Engineer: The target is a plasmid stabilization protein from the Chryseobacterium group.

Target sequence: MAFKIIISDEAKADLEHSYLYYKTKVNKKIADNFFKDFKSSLNTISKNPYFKIWFEDFHGKLMKKYPFLIFYTIDKNAGIIVVSRVFHTSKNPEKYP

Starting nanobody, numbered sequentially along the chain: EVQLVESGGGLVQPGGSLRLSCVGSGRTFNKLSTGWYRQAPGQEPEFLARITVIGSPIYADSVKGRFTISRDLAKSTVYLQMDYLKPEDTAVYYCNAGDLLTMIEAWGQGTQVTVSS

Predicted structure:
Amino acid sequence: MAFKIIISDEAKADLEHSYLYYKTKVNKKIADNFFKDFKSSLNTISKNPYFKIWFEDFHGKLMKKYPFLIFYTIDKNAGIIVVSRVFHTSKNPEKYP
Amino acid sequence: EVQLVESGGGLVQPGGSLRLSCVGSGRTFNKLSTGWYRQAPGQEPEFLARITVIGSPIYADSVKGRFTISRDLAKSTVYLQMDYLKPEDTAVYYCNAGDLLTMIEAWGQGTQVTVSS
Repeated sequence: MAFKIIISDEAKADLEHSYLYYKTKVNKKIADNFFKDFKSSLNTISKNPYFKIWFEDFHGKLMKKYPFLIFYTIDKNAGIIVVSRVFHTSKNPEKYP
Repeated sequence: EVQLVESGGGLVQPGGSLRLSCVGSGRTFNKLSTGWYRQAPGQEPEFLARITVIGSPIYADSVKGRFTISRDLAKSTVYLQMDYLKPEDTAVYYCNAGDLLTMIEAWGQGTQVTVSS
């Protein structure tokens, strides 16, 4: 059973920062591939969301091609996943939500 | 449906300042990321600055330290403060509002900025 994904405003901002970083520092193709990797990772999460819990009830999924973690919470009863943050793996885990 | 109207462009001397305004209309404007781009004749459009839906700014390296983006949610307005202007800043400046996830996008008609002595 696939979960419905909701992206928080904070996660939208995280994505936009990272997308524009790649677009301006590298090129549009690399930025578009970052976003494709993100969408592919969301599809995986929606089908099987029970990846490692990193902090409190936040699960984390490492993106396949890009060094980012997708943090999210699961509402099993509503069948909903809320993506909370999308952070580069170099960030300090203790500062994660 | 989101509509955007830019204002504040004009002629300014090198070293001068201008503040551009982008007034948004429509029920979803304040939930969109809003930014500024410019295009000089014969050039590709250039990203300048963007303010995310949570109010965090993003700047292109070419304008960091000289340009400041801000917003006033009560007025549905996003500003671009441009300081220490150079002739190479001469271009048509466009406001853009959108959402990367849904690919919704709106553009203003543009406002001309000319930096000349």

Every structure and binding outcome here is a model's prediction rather than a measurement.

The first mutant has glutamate in place of Arg50, serine in place of Thr52 and valine in place of Ile58, all in CDR2. Arg50 forms a salt bridge with the target's Glu16 and touches Leu20, Thr52 meets Ala13, and Ile58 lies against Glu16, His17 and Leu20. How does it fare?

Analyst: It is predicted to bind more weakly. Glu50 puts a negative charge beside the target's Glu16, Ser52 only grazes Ala13, and Val58 keeps just Leu20. Repulsion is a plausible cause, though the substitutions aren't separated.

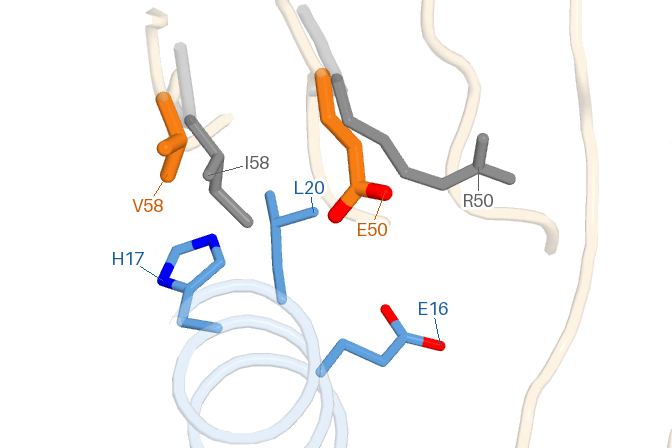
Glu50 and Val58 near the target's Glu16, His17 and Leu20, with old side chains gray, new ones orange and target residues blue. Each close-up shows one of several predicted models, with close polar atoms joined by dashes; only those that persist from model to model count as bonds in the text.

Engineer: What about serine in place of Lys31, serine in place of Val53 and valine in place of Ile54? Lys31, in CDR1, has no lasting contact. Val53 and Ile54 touch the target's Asp9, and Ile54 also reaches Ala13.

Analyst: Expect a much weaker binder. The model finds no reliable placement, so no one substitution can be blamed.

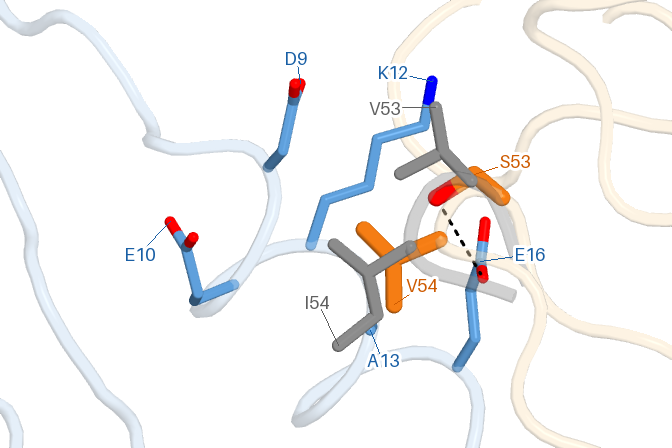
Ser53 and Val54 near the target's Asp9, Glu10 and Ala13.

Engineer: In CDR3, Leu100 rests against the target's Tyr19 and Phe35. What does aspartate in place of Leu100 do?

Analyst: Predicted binding is far weaker, with no dependable bound arrangement. Burying a charge against aromatic rings probably costs more than the interface can repay.

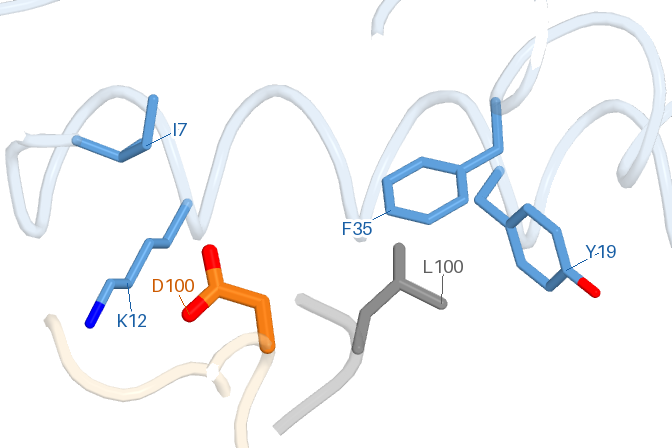
Asp100, overlaid on the parent's pose, near the target's Tyr19 and Phe35.

Engineer: And alanine in place of Ile58, which spans the target's Glu16, His17 and Leu20?

Analyst: That is a poorer predicted binder. Ala58 hardly reaches Leu20, and the binder's Arg50 loses its packing against Glu16 and Leu20. A larger side chain here may both cover the helix and support the arginine.

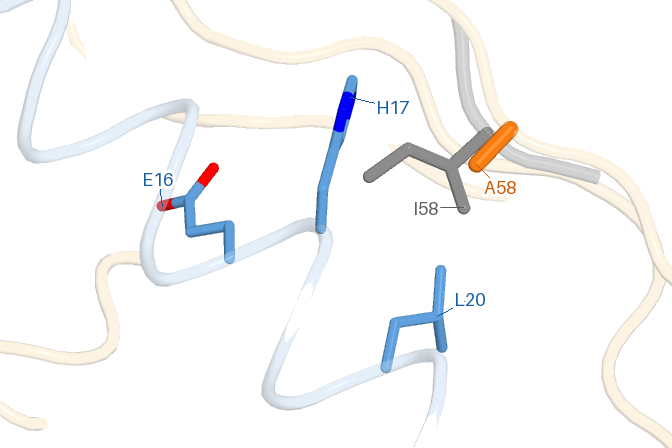
Ala58 facing the target's Glu16, His17 and Leu20.

Engineer: Next is leucine in place of Arg50, the partner of the target's Glu16, with glycine in place of Ser56, which brushes Ala13 and His17.

Analyst: The mutant is expected to be a weaker binder. Leu50 only skims Glu16, and Gly56 makes no consistent contact. The binder's Asp99 gains a salt bridge with the target's Lys12, apparently too little to offset the losses.

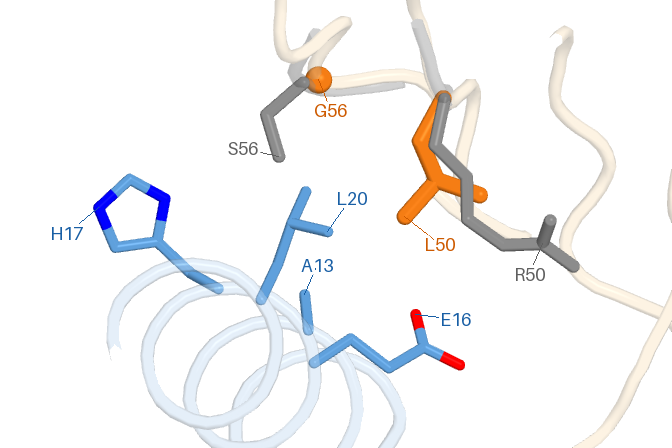
Leu50 and Gly56 near the target's Ala13, Glu16, His17 and Leu20.

Engineer: Take valine in place of Thr52, which meets the target's Ala13, and phenylalanine in place of Leu100, which meets Tyr19 and Phe35.

Analyst: Together they are predicted to bind much more weakly, and the placement is uncertain. The ring may be too bulky, or the threonine's hydroxyl may be missed.

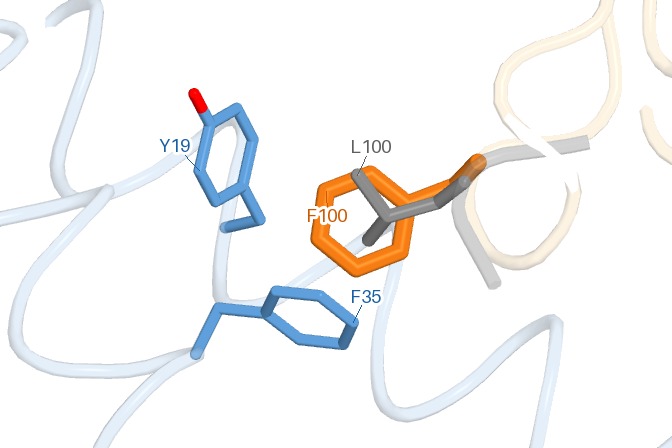
Phe100 beside the target's Tyr19 and Phe35.

Engineer: What of asparagine in place of Arg50 and tryptophan in place of Leu100? The old residues hold the target's Glu16 and Leu20, and Tyr19 and Phe35, respectively.

Analyst: A far poorer predicted binder results, with no trustworthy pose. Losing the positive charge and crowding the aromatic patch could each contribute.

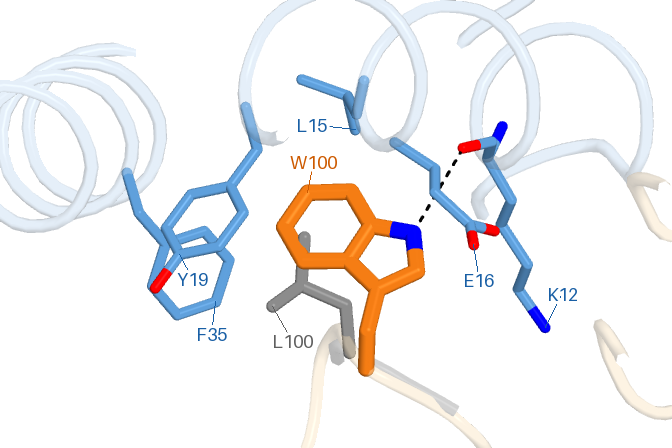
Trp100 near the target's Leu15, Tyr19 and Phe35.

Engineer: Leu101, also in CDR3, packs against the target's Ile7, Lys12 and Phe35. How about aspartate in place of Leu101?

Analyst: It binds more weakly in the prediction. Asp101 keeps only Lys12, and the binder's Leu100 loses Tyr19. Although Asp99 pairs with that lysine, the patch seems to need a hydrophobic side chain.

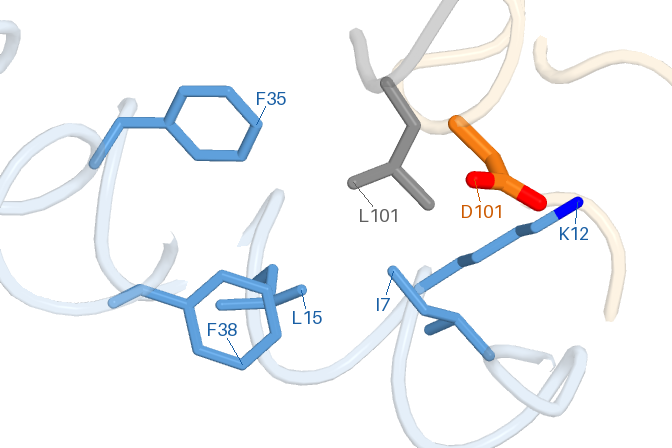
Asp101 near the target's Ile7, Lys12 and Phe35.

Engineer: Now tyrosine in place of Arg50, leucine in place of Ile58 and phenylalanine in place of Leu101. The first two old residues share the target's Glu16 and Leu20, while Leu101 touches Ile7, Lys12 and Phe35.

Analyst: This is expected to be a much weaker binder. Phe101 adds the target's Leu15 and Phe38, but Tyr50 makes only glancing contact and Leu58 keeps just His17. The CDR2 losses probably outweigh any CDR3 gain.

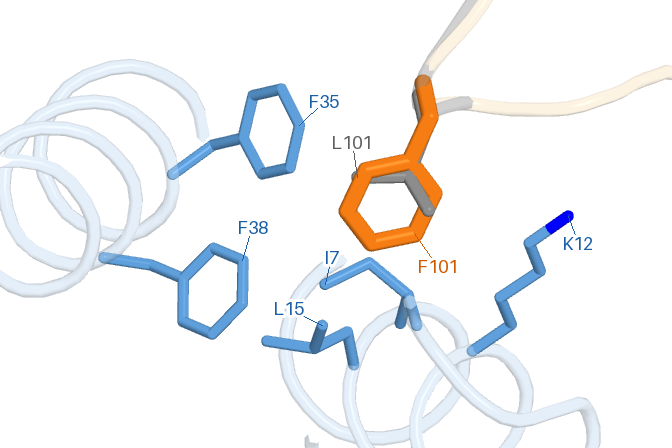
Phe101 among the target's Ile7, Lys12, Leu15, Phe35 and Phe38.

Engineer: What about lysine in place of Arg50, which pairs with the target's Glu16 and packs against it and Leu20?

Analyst: The mutant is a poorer predicted binder. Lys50 retains the salt bridge and Leu20, but no longer packs against Glu16. Charge alone seems insufficient, and arginine's broad, flat tip probably fits better.

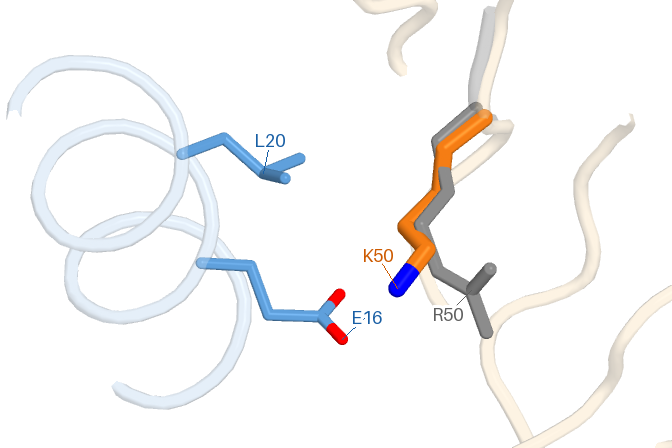
Lys50 beside the target's Glu16 and Leu20.

Engineer: Consider histidine in place of Arg50, leucine in place of Ile54 and proline in place of Asp99. Arg50 pairs with the target's Glu16, Ile54 touches Asp9 and Ala13, and Asp99, in CDR3, grazes Lys12.

Analyst: It is predicted to bind far more weakly and has no convincing placement. Histidine is shorter than arginine and mostly uncharged, and proline could distort the loop, but their effects can't be separated.

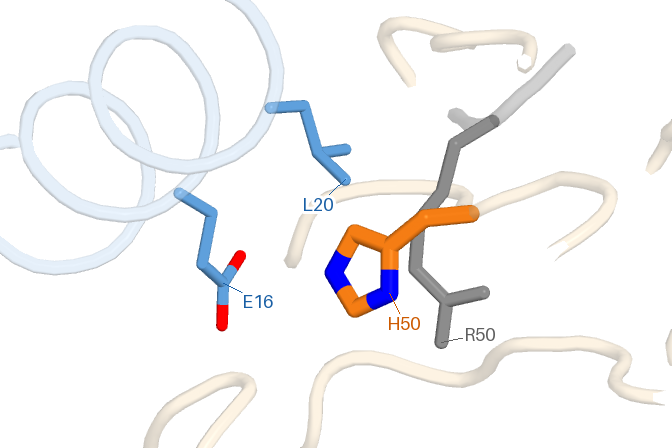
His50 near the target's Glu16 and Leu20.

Engineer: And tyrosine in place of Ile58, over the target's Glu16, His17 and Leu20?

Analyst: This one is predicted to bind more tightly and becomes the parent. Tyr58 packs against the target's Leu20 and Tyr21 and hydrogen-bonds to Thr24, which the binder's framework Phe47 now touches too. The longer ring and its hydroxyl likely help by reaching farther along the helix.

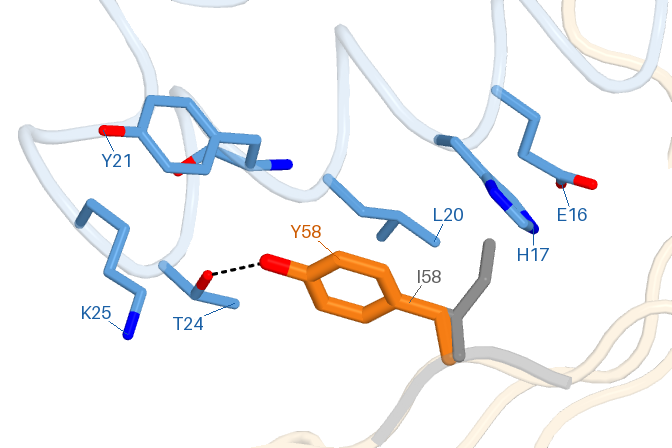
Tyr58 near the target's Leu20, Tyr21 and Thr24.

Engineer: On that parent, take serine in place of Thr52, valine in place of Ile54 and serine in place of Thr102. Thr52 meets the target's Ala13, Ile54 now touches Asp9, Glu10 and Ala13, and Thr102 has no regular partner.

Analyst: It is expected to be a stronger binder, and all three substitutions carry forward. Ser52 keeps Ala13, Val54 keeps only Asp9, and Ser102 stays free. The binder's Leu100 and Leu101 both gain the target's Leu15, so smaller side chains may let CDR3 settle closer. Ser52 and Val54 each appeared in a poorer predicted binder earlier, so their company evidently matters.

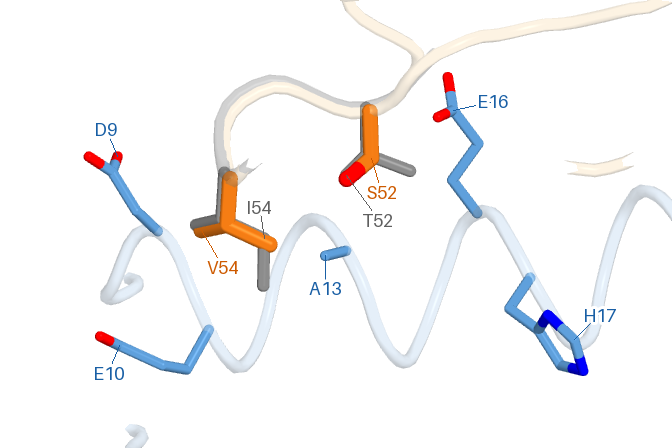
Ser52 and Val54 near the target's Asp9, Glu10 and Ala13.

Engineer: What about isoleucine in place of Ser33, whose hydrogen bond links CDR1 to the target's Glu16, and phenylalanine in place of Val54, against Asp9?

Analyst: Predicted binding is much weaker, and no pose is well supported. Isoleucine can't supply that side-chain hydrogen bond, and both substitutions add bulk, so either may be responsible.

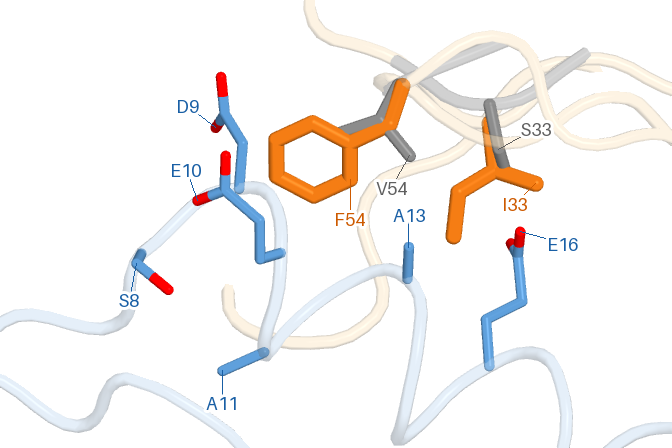
Ile33 and Phe54, overlaid on the parent's pose, near the target's Asp9, Ala13 and Glu16.

Engineer: And arginine in place of Ile104, a CDR3 residue with no steady hold on the target?

Analyst: Predicted binding is about the same, so the parent stays. Arg104 finds no partner either, which probably explains it, although the binder's Leu101 loses the target's Leu15.

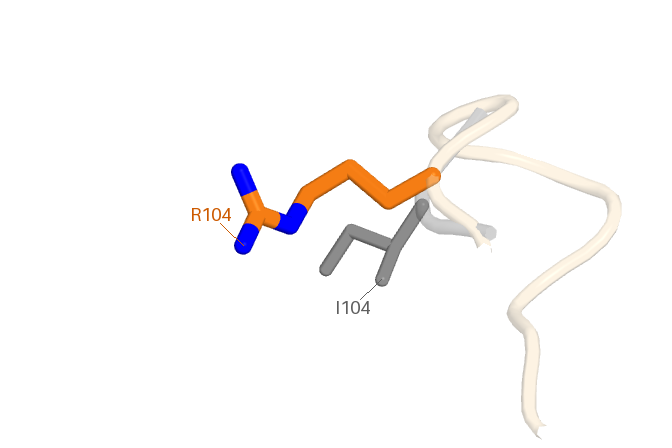
Arg104, with no target residue close enough to draw.

Engineer: Next come asparagine in place of Val53, phenylalanine in place of Val54 and isoleucine in place of Tyr58. Both valines touch the target's Asp9, while Tyr58 now covers His17, Leu20 and Tyr21 and bonds to Thr24.

Analyst: That makes a far poorer predicted binder. Asn53 hydrogen-bonds to Asp9 and Phe54 touches Asp9 and Glu10, but Ile58 holds only His17. Undoing the tyrosine likely explains part of the drop.

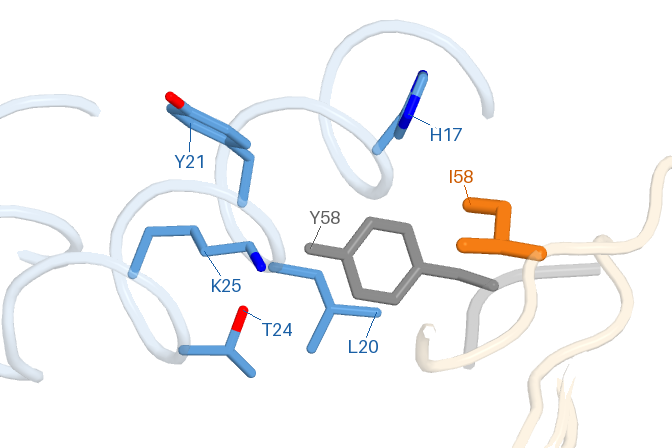
Ile58 near the target's His17, Leu20, Tyr21 and Thr24.

Engineer: How about isoleucine in place of Leu101 and glycine in place of Met103? Leu101 now contacts the target's Ile7, Lys12, Leu15, Phe35 and Phe38, and Met103 has no stable contact.

Analyst: The pair is predicted to bind more tightly, giving a new parent. Ile101 keeps Ile7, Leu15 and Phe35, and Gly103 remains unengaged. The contacts don't explain the gain, which may reflect a better fit or a more relaxed loop.

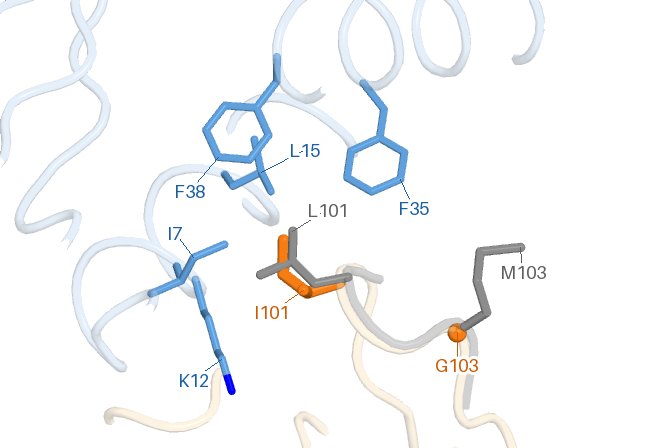
Ile101 and Gly103, with the target's Ile7, Leu15 and Phe35.

Engineer: What does glycine in place of Asp99 do? The aspartate only brushes the target's Lys12.

Analyst: The mutant is expected to be a much weaker binder. Gly99 has no lasting contact, the binder's Leu100 loses the target's Leu15, and Lys31 loses a salt bridge that it makes with Asp9 in the parent. Asp99 may help shape the loop, which glycine would loosen.

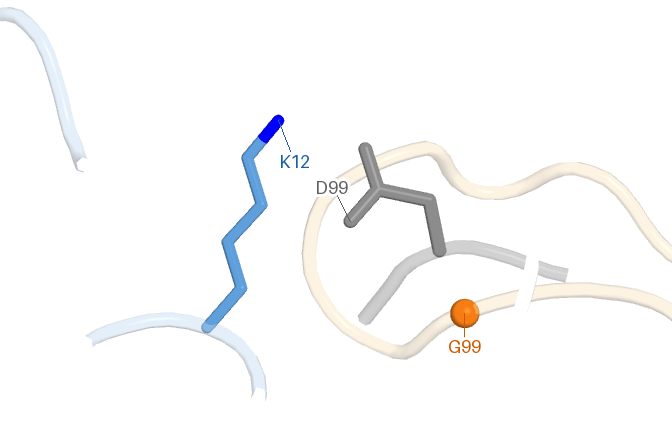
Gly99 near the target's Lys12.

Engineer: And lysine in place of Ser52, against the target's Ala13, with threonine in place of Asp99, beside Lys12?

Analyst: It is predicted to bind far more weakly, without a credible pose. Lysine may be too long for the space over Ala13, and losing Asp99 may again unsettle CDR3.

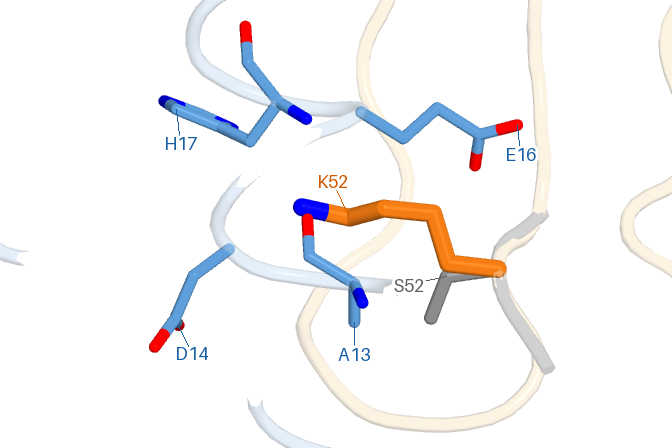
Lys52, overlaid on the parent's pose, near the target's Ala13, Glu16 and His17.

Engineer: Which design is best overall?

Analyst: The parent carrying Ser52, Val54, Tyr58, Ile101, Ser102 and Gly103. It is a far better predicted binder than the starting nanobody, with a confidently modelled interface.

Its sequence is: EVQLVESGGGLVQPGGSLRLSCVGSGRTFNKLSTGWYRQAPGQEPEFLARISVVGSPYYADSVKGRFTISRDLAKSTVYLQMDYLKPEDTAVYYCNAGDLISGIEAWGQGTQVTVSS

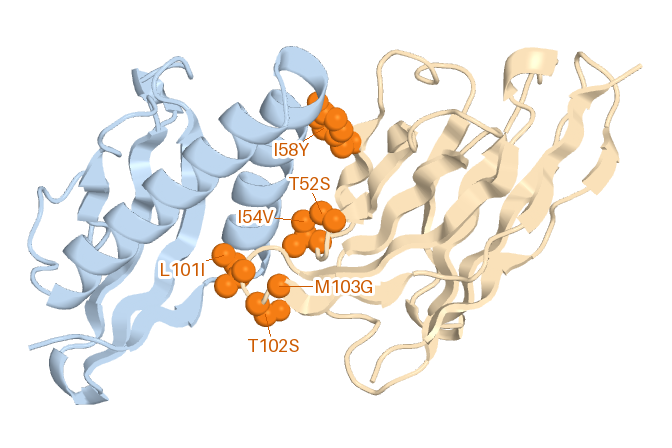
The final complex, with the target pale blue, the binder pale orange and side chains that differ from the start as orange spheres.

Engineer: So what does this target want from a binder?

Analyst: The predictions favor arginine at binder position 50 and serine at 33, both engaging the target's Glu16. Tyrosine at 58 covers His17, Leu20 and Tyr21 and bonds to Thr24, with Phe47 alongside. Medium-sized aliphatic side chains, Leu100 and Ile101, suit the target's hydrophobic patch of Ile7, Leu15, Tyr19 and Phe35. Compact residues at 52 to 54 fit over Ala13 and Asp9, while the binder's Lys31 and Asp61 pair with the target's Asp9 and Lys25.

They argue against replacing Arg50, even with lysine, against shrinking position 58, against aspartate at 100 or 101, and against removing Asp99 despite its light contact. Aromatic rings at 54, 100 or 101 also look risky, although they appear only alongside other substitutions.